A minibinder against a Legionella Knr4/Smi1-like protein

A tyrosine sits among the β-strands of a Knr4/Smi1-like domain-containing protein from Legionella, with acidic and hydrophobic side chains nearby. This surface is the site for a helical minibinder of 64 residues. All structures here are computed, and every effect on binding is a judgment of a modelled interface rather than a measurement.

The target, possibly one domain of the full protein: MPVLAKTPENISKVLGHYANLLDNWNGEHALSPDRSAIRNANYFWDLIQESDVDLPSVHLTEDGEINFLWEFDDNPIYLDIGFIGDGFSVYAVDIDEKEIIEEKEYFDKDVIECLLNILKLKVHLR

The starting binder: MISKRRQRMELRYELYKEVKEFKKKKEENGSDNFDDELFEFLERLSEEYGYNDIEFFVKKFLDR

The two are predicted to dock like this:
Amino acid sequence: MPVLAKTPENISKVLGHYANLLDNWNGEHALSPDRSAIRNANYFWDLIQESDVDLPSVHLTEDGEINFLWEFDDNPIYLDIGFIGDGFSVYAVDIDEKEIIEEKEYFDKDVIECLLNILKLKVHLR
Amino acid sequence: MISKRRQRMELRYELYKEVKEFKKKKEENGSDNFDDELFEFLERLSEEYGYNDIEFFVKKFLDR
């Protein structure tokens, strides 16, 4: 997949592309994402678009995990939200290299809302 | 025991730090050799981490 400009249209196209992948999509046995992971990622993506927050970088891993990544100048300086199976993981780092790691086996909407609020707070720091 | 998913998240952060340092050096030095240096950088990361998506991932961080 070529690197595309970070726009809402391109992110939507990338997520749509991931939804159509089959196993072995990289020629080295990479797993396609589960339908639940795609559904949850698209739901989160809809919330991002409605909220006028900074756009993420979006990636698909060899394990079929869909990751949304942000970089910021202040805490958290790095935010990685990955959708796999029925749930998601959060990996955040502050400027002191303190890690915050959260793993959920289901789509916990309270945590998702907390993450969205963090992203909303970053809008004015750009 | 660290889960496989956690290990990959930590790997992505390590790669991010490598790319950030690479960008900083290029901004400070202004390089006519950028493509050669990027190629060597990608080869080193690929050998060290063995991650198939390193080139795509690194290019995403650099283009941002």
């Amino acid at each position: 997949m070529p690197v595309l400009a970070k726009t809402p249209e391109n992110i939507s196209k990338v997520l749509g592309h991931y939804a159509n992948l089959l196993d072995n999509w990289n020629g080295e046995h990479a797993l396609s994402p589960d339908r639940s992971a795609i559904r949850n990622a698209n739901y989160f993506w809809d919330l991002i678009q409605e909220s006028d927050v900074d756009l993420p970088s979006v990636h698909l891993t060899e394990d079929g995990e869909i990751n949304f990544l942000w970089e910021f100048d202040d805490n958290p300086i790095y935010l990685d939200i990955g959708f796999i199976g029925d749930g998601f993981s959060v990996y955040a780092v502050d400027i002191d290299e303190k890690e915050i790691i959260e793993e959920k086996e289901y789509f916990d909407k309270d945590v998702i809302e907390c993450l969205l609020n963090i992203l909303k707070l970053k809008v004015h720091l750009r | 025991m660290i889960s496989k998913r956690r290990q990959r998240m930590e790997l992505r952060y390590e790669l991010y730090k490598e790319v950030k340092e690479f960008k900083k050096k290029k901004e400070e030095n202004g390089s006519d050799n950028f493509d050669d240096e990027l190629f060597e950088f990608l080869e080193r990361l690929s050998e060290e981490y063995g991650y198939n998506d390193i080139e795509f991932f690194v290019k995403k961080f650099l283009d941002r």

Each mutant is made from, and compared with, the best design so far, called the incumbent. Mutations are always in the binder, and target residues are identified as such.

1. With p.Arg5Gln + p.Arg6Met + p.Met9Lys, the binder is expected to bind much more tightly. All three lie in helix 1. Met9 packs against target Asp80, Ser89, Val90 and Tyr91; lysine keeps most of that packing, forms salt bridges with target Glu65 and Asp80, and hydrogen-bonds to target Asn67 and Ser89. Met6 extends the old contact with target Ile101 to Tyr91 and Glu103, while Gln5 gives up arginine's bonds to target Ser89 and Glu103. A charged tip on a hydrocarbon stem plausibly suits position 9, but the credit is shared. This mutant becomes the incumbent.

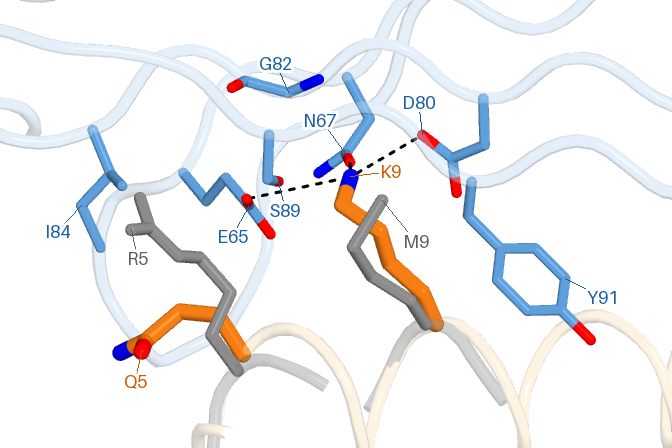
Mutations p.Met9Lys and p.Arg5Gln near target Glu65, Asp80, Ile84 and Ser89, with old side chains in gray, new ones in orange and target residues in blue. Throughout, dashed lines are the polar contacts of just the one model drawn; some don't hold up in repeat predictions, and the text doesn't count them.

2. The p.Ser3Glu + p.Arg12Lys + p.Lys17Glu + p.Asn52Phe mutant looks like a large step backward in predicted binding. No reliable bound arrangement emerges, so only the old contacts offer clues. In the incumbent, Ser3, Arg12, Lys17 and Asn52 bond to target Glu103, Asp80, Glu97 and Glu62, respectively. The new glutamates would face acids, which makes repulsion a reasonable suspect.

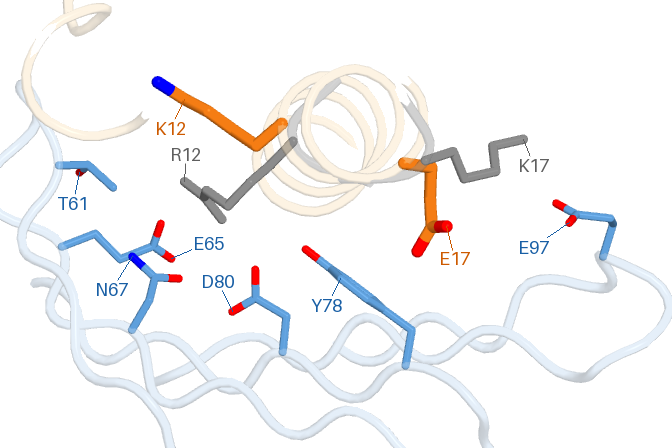
Mutations p.Arg12Lys and p.Lys17Glu, laid onto the incumbent's pose, near target Asn67, Asp80 and Glu97.

3. The combination p.Arg8Lys + p.Arg12Asn + p.Arg64Thr is predicted to weaken binding. Lys8 preserves the salt bridges to target Glu62 and Asp63. Asn12, short and neutral, loses arginine's bonds to target Asn67 and Asp80 and only grazes target Tyr78. At the C-terminus, Thr64 drops a salt bridge to target Glu71. Losing positive charge beside these acids probably explains the decline.

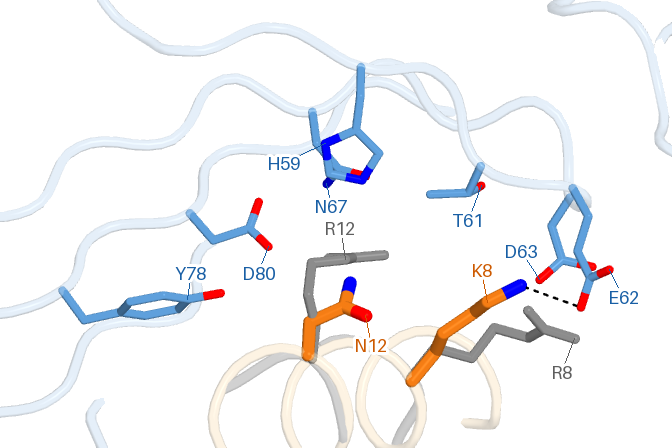
Mutations p.Arg12Asn and p.Arg8Lys near target Glu62, Asp63, Asn67, Tyr78 and Asp80.

4. On its own, p.Glu10Ile is probably a neutral change in the model. Both side chains pack against target Tyr91 from helix 1, and isoleucine removes a negative charge close to target Glu99. That apparent relief brings no clear gain, and the incumbent stays.

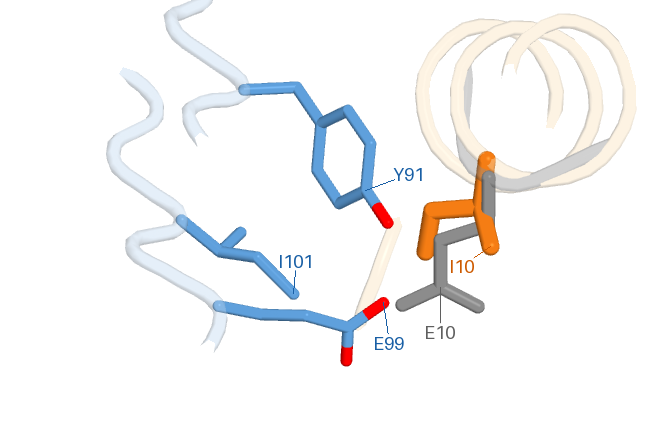
Mutation p.Glu10Ile beside target Tyr91, Glu99 and Ile101.

5. The pair p.Ser3Asn + p.Tyr16Thr sharply weakens predicted affinity. Asn3, in the N-terminal loop, retains serine's hydrogen bond to target Glu103. In helix 1, Tyr16 packs against target Glu71 and Tyr78 and hydrogen-bonds to that glutamate, whereas threonine scarcely reaches either. The missing ring is the likelier cause, since a hydroxyl on so short a side chain cannot span the same gap.

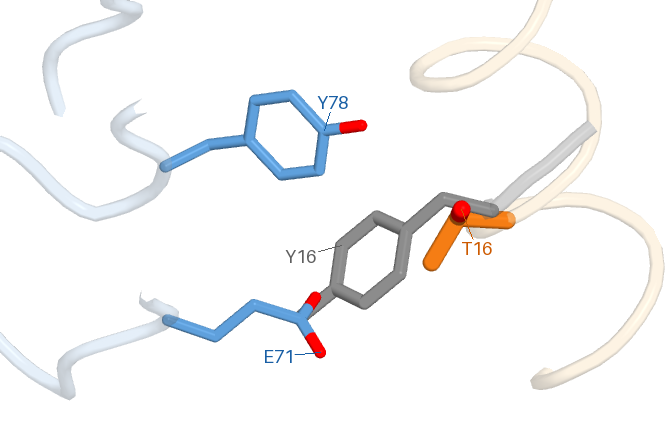
Mutation p.Tyr16Thr opposite target Glu71 and Tyr78.

6. The set p.Asp35Ser + p.Arg44Glu + p.Ile54Val + p.Lys60Ile gives a better binder, by prediction. Positions 35 and 44 in helix 2 and 54 in helix 3 make no lasting target contact before or after. Lys60, also in helix 3, only brushes target Val3, Ser57 and Val58, while isoleucine settles against Ser57. Binder Asn52 also gains a hydrogen bond to the backbone of target Leu60. Helix 3 may sit more snugly, although no single mutation can be credited. All four are carried forward.

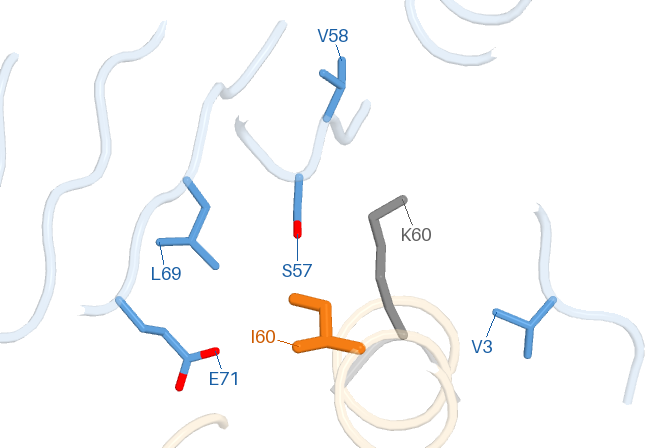
Mutation p.Lys60Ile near target Val3, Ser57 and Val58.

7. With p.Met6Arg + p.Lys9Met, the binder is expected to bind less tightly. Both positions revert to their starting residues, and the binder shifts on the target. Met9 packs broadly but cannot make lysine's salt bridges to target Glu65 and Asp80, and Arg6 retains only target Ile101. This suggests that the pair contributes to the gain in mutant 1.

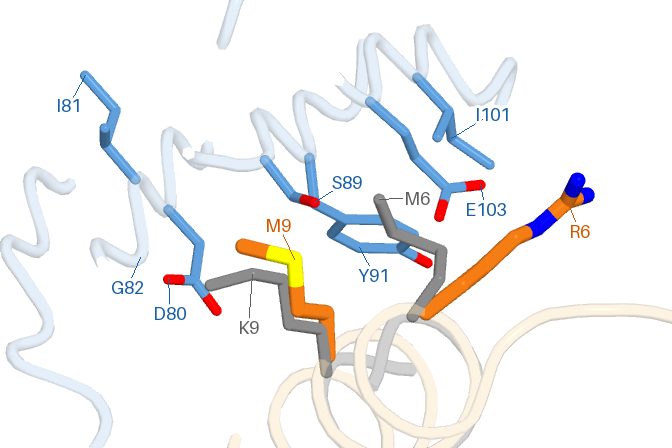
Mutations p.Lys9Met and p.Met6Arg near target Asp80, Ser89, Tyr91 and Ile101.

8. The p.Met6Asn + p.Lys9Leu + p.Phe56Gln + p.Leu62Trp mutant looks like a major setback in the model. Leu9 keeps only target Tyr91, and Asn6 only target Ile101. In helix 3, Phe56 lies across target Ser57, Val58, His59 and Leu69; glutamine retains His59 and finds the backbone of target Leu60, but covers less of the strand. Position 62 stays off the interface. Lost charge pairing and lost packing probably compound each other.

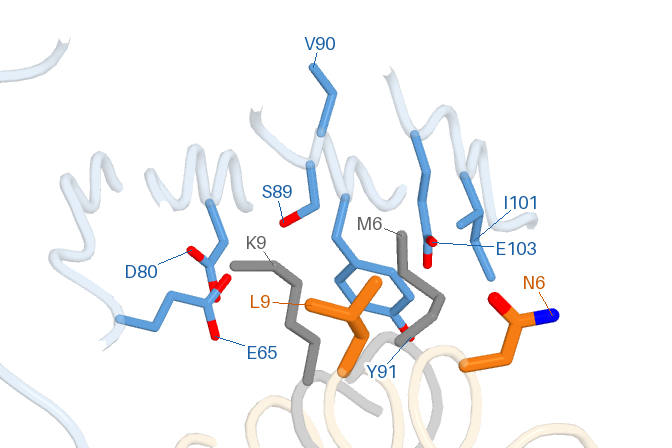
Mutations p.Lys9Leu and p.Met6Asn near target Glu65, Asp80, Tyr91 and Ile101.

9. The mutation p.Asp36Glu leaves predicted binding essentially unchanged. It preserves the charge at a helix 2 position where neither residue steadily touches the target. The incumbent stays.

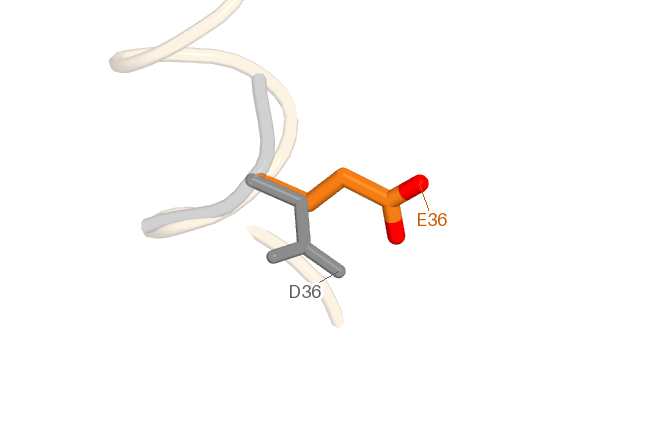
Mutation p.Asp36Glu, with no target residue near enough to draw.

10. Together, p.Glu10Ile + p.Arg12Ser probably make a much worse binder, as modelled. Ile10 still rests on target Tyr91, but Ser12 loses arginine's salt bridge to target Glu65 and merely skims target Tyr78. The binder shifts, and its Lys9 loses the salt bridge to target Asp80. Because Ile10 is harmless in mutant 4, the evidence points to the loss of Arg12.

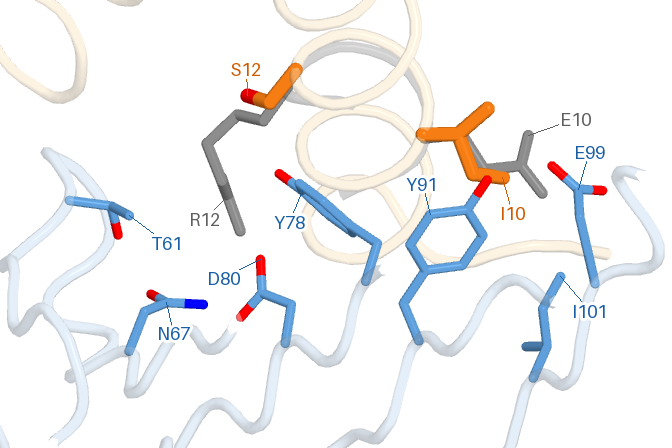
Mutations p.Glu10Ile and p.Arg12Ser near target Tyr78, Asp80, Tyr91 and Glu99.

11. The pair p.Glu10Ile + p.Leu42Val improves predicted affinity. Ile10 again keeps target Tyr91 while removing the charge near target Glu99. Position 42, in helix 2, has no steady target contact with either side chain, and binder Lys59 moves from target Met1 to Val3. Since Ile10 alone is neutral in an earlier background, Val42 may help indirectly, but the contacts do not show how. Both mutations are carried forward.

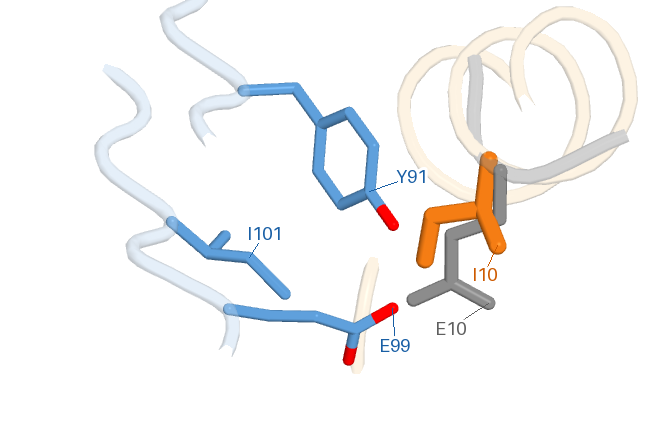
Mutation p.Glu10Ile near target Tyr91, Glu99 and Ile101.

12. The single mutation p.Phe61Ile yields a better predicted binder. Phe61, in helix 3, only grazes target Glu71, and isoleucine makes no persistent contact. Binder Arg64 even loses its salt bridge to that glutamate. The gain belongs to this mutation, though the contacts do not explain it. This mutant becomes the incumbent.

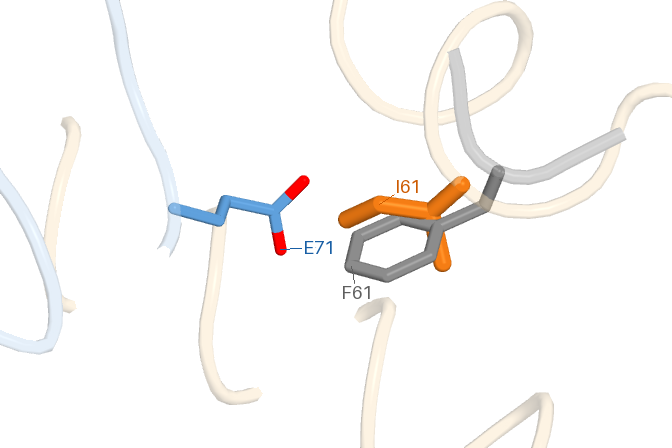
Mutation p.Phe61Ile near target Glu71.

13. With p.Met6Gln + p.Lys59Arg + p.Asp63Phe, the binder is expected to bind about as tightly. Gln6 keeps target Ile101 and trades methionine's other packing for hydrogen bonds to the backbone of target Val90 and Glu102, a plausibly even exchange. Arg59 rests on target Val3 as lysine does, while Phe63, near the C-terminus, loses contact with that valine. The incumbent stays.

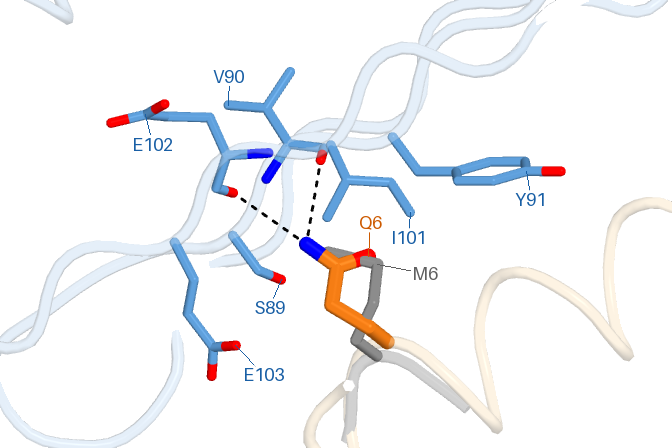
Mutation p.Met6Gln among target Val90, Tyr91, Ile101 and Glu102.

14. The p.Met6Asn + p.Ile10Trp + p.Tyr13Val mutant looks like a long step backward in the prediction, which finds no dependable placement for it. In the incumbent, all three helix 1 positions touch target Tyr91. Tyr13 also packs against target Tyr78, Val93 and Glu97 and hydrogen-bonds to the last. Valine offers neither that reach nor a hydroxyl, and tryptophan may crowd the site, but these effects cannot be separated.

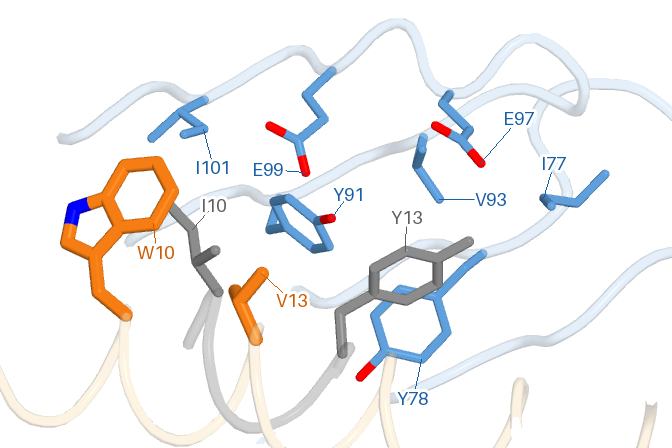
Mutations p.Tyr13Val and p.Ile10Trp with target Tyr78, Tyr91, Val93 and Glu97.

15. The combination p.Arg8Lys + p.Tyr16Gln is predicted to weaken binding greatly. Lys8 keeps the salt bridge to target Asp63 but loses the packing there. Gln16 still hydrogen-bonds to target Glu71 and touches Tyr78, yet no longer packs on the glutamate. Farther away, binder Asn52 lets go of target Trp25, Leu60 and Glu62. Read with mutant 5, this suggests that position 16 needs its ring as well as a hydrogen bond.

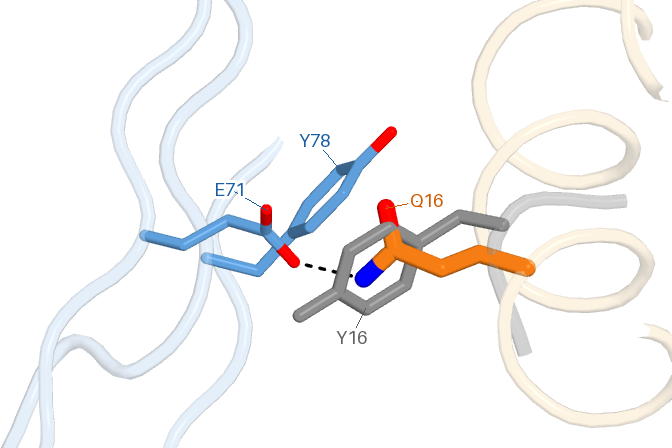
Mutation p.Tyr16Gln beside target Glu71 and Tyr78.

16. The set p.Met6Asn + p.Ile10Glu + p.Lys59Glu probably makes a worse binder in the model. Asn6 gains a hydrogen bond to target Glu103 but leaves Tyr91, Glu10 returns a negative charge to the vicinity of target Glu99, and Glu59 loses target Val3. Added negative charge against an acidic surface may contribute, alongside the reduced packing.

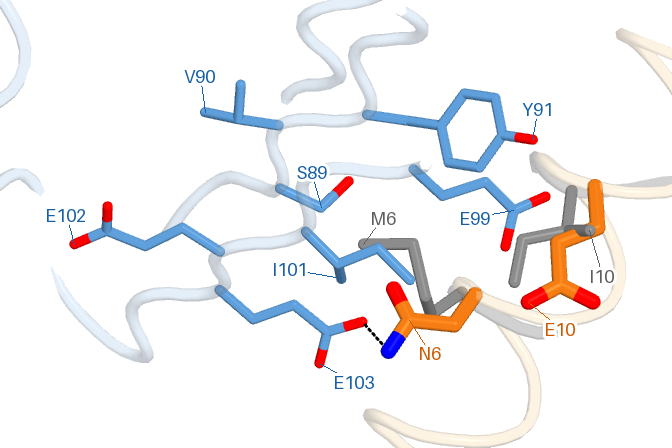
Mutations p.Met6Asn and p.Ile10Glu near target Tyr91, Glu99, Ile101 and Glu103.

17. The combination p.Met6Phe + p.Lys9Arg + p.Phe56Pro + p.Asp63Glu greatly lowers predicted affinity. Arg9 preserves lysine's salt bridges, and Glu63 still touches target Val3. Phe6, however, keeps only target Ile101, Pro56 abandons all of phenylalanine's contacts, and binder Tyr13 loses target Glu97. Proline lacks a backbone hydrogen-bond donor and may distort helix 3, making it the leading suspect.

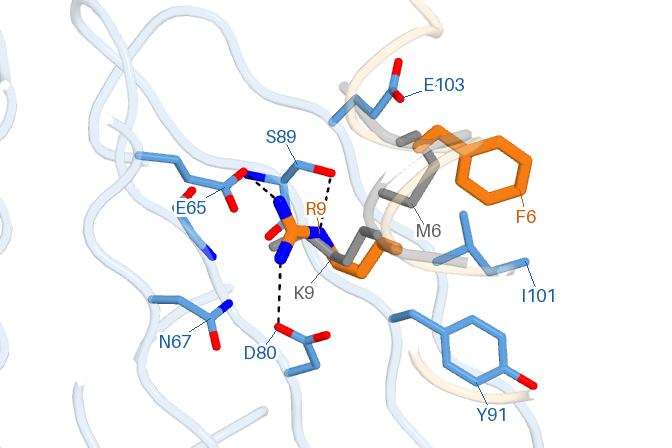
Mutations p.Lys9Arg and p.Met6Phe near target Glu65, Asp80, Ser89 and Ile101.

18. The set p.Ile2Asn + p.Gln5Ile + p.Lys59Leu brings no appreciable change in predicted binding. Position 2 only skims the target with either residue. Ile5 keeps target Ile84 and adds Asp63, and Leu59 takes over lysine's packing on target Val3. These peripheral positions appear tolerant, and the incumbent stays.

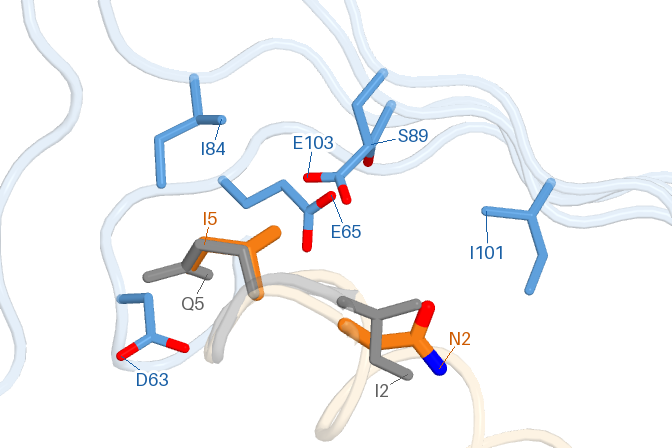
Mutations p.Gln5Ile and p.Ile2Asn near target Asp63, Ile84, Ile101 and Glu103.

19. With p.Asn52Glu + p.Phe56Tyr + p.Phe57Trp, the binder is expected to bind much less tightly. All three lie in helix 3. Glu52 loses target Trp25 and the backbone bond to target Leu60, and brings its charge close to target Glu62. Tyr56 keeps target His59 and Leu69 but loses Ser57 and Val58. Trp57 adds target Tyr78 to its contact with Leu69. Repulsion and bulkier rings may together unseat the helix.

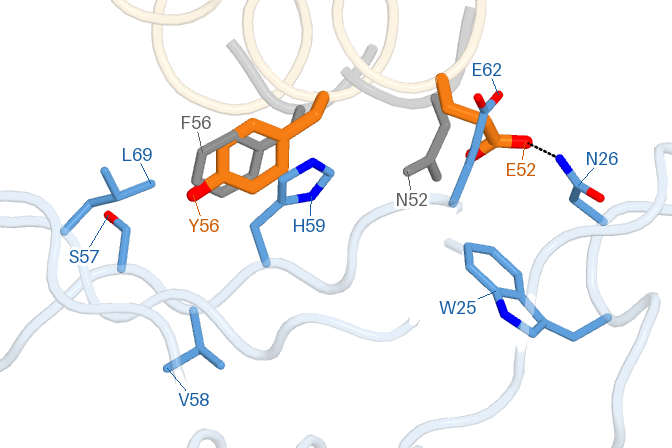
Mutations p.Asn52Glu and p.Phe56Tyr near target Trp25, Ser57, His59, Glu62 and Leu69.

The best design overall is mutant 12, which accumulates the mutations of mutants 1, 6, 11 and 12. Its interface is modelled with confidence, and it is predicted to bind far better than the starting binder.

Its sequence: MISKQMQRKILRYELYKEVKEFKKKKEENGSDNFSDELFEFVEELSEEYGYNDVEFFVKIILDR

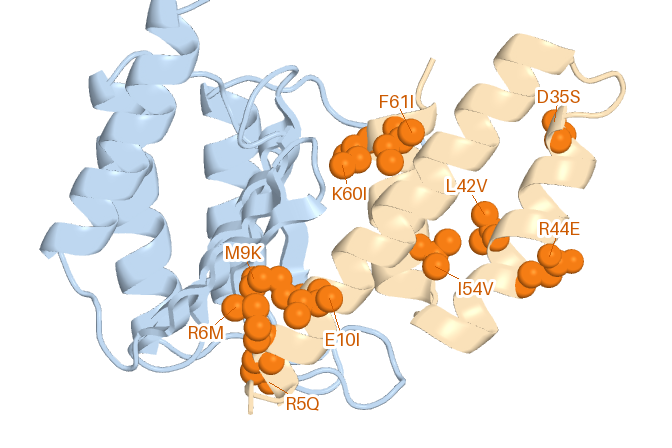
The whole final complex, with the target in pale blue, the binder in pale orange and side chains that differ from the start as orange spheres.

The predictions favor a helix 1 that combines long, positive side chains with aromatic rings. Lys9 and Arg12 pair with target Glu65 and Asp80, while Arg8, Lys17 and Lys20 meet target Asp63, Glu97 and Glu71, respectively. Tyr13 and Tyr16 both rest on target Tyr78 and hydrogen-bond to nearby glutamates. Met6 and Ile10 cover target Tyr91, although glutamine appears acceptable at position 6.

In helix 3, the models favor neutral Asn52 beside target Trp25 and Glu62, Phe56 across the strand around target His59, and Phe57 on target Leu69. Isoleucines at 60 and 61 and valine at 42 accompany predicted gains, while positions 2, 5 and 36 appear permissive.

The predictions disfavor shortening Arg12, removing the charge at position 9, replacing either interface tyrosine or Phe56, and adding acids opposite the target's own. Most of these preferences rest on combined mutations and remain inferences.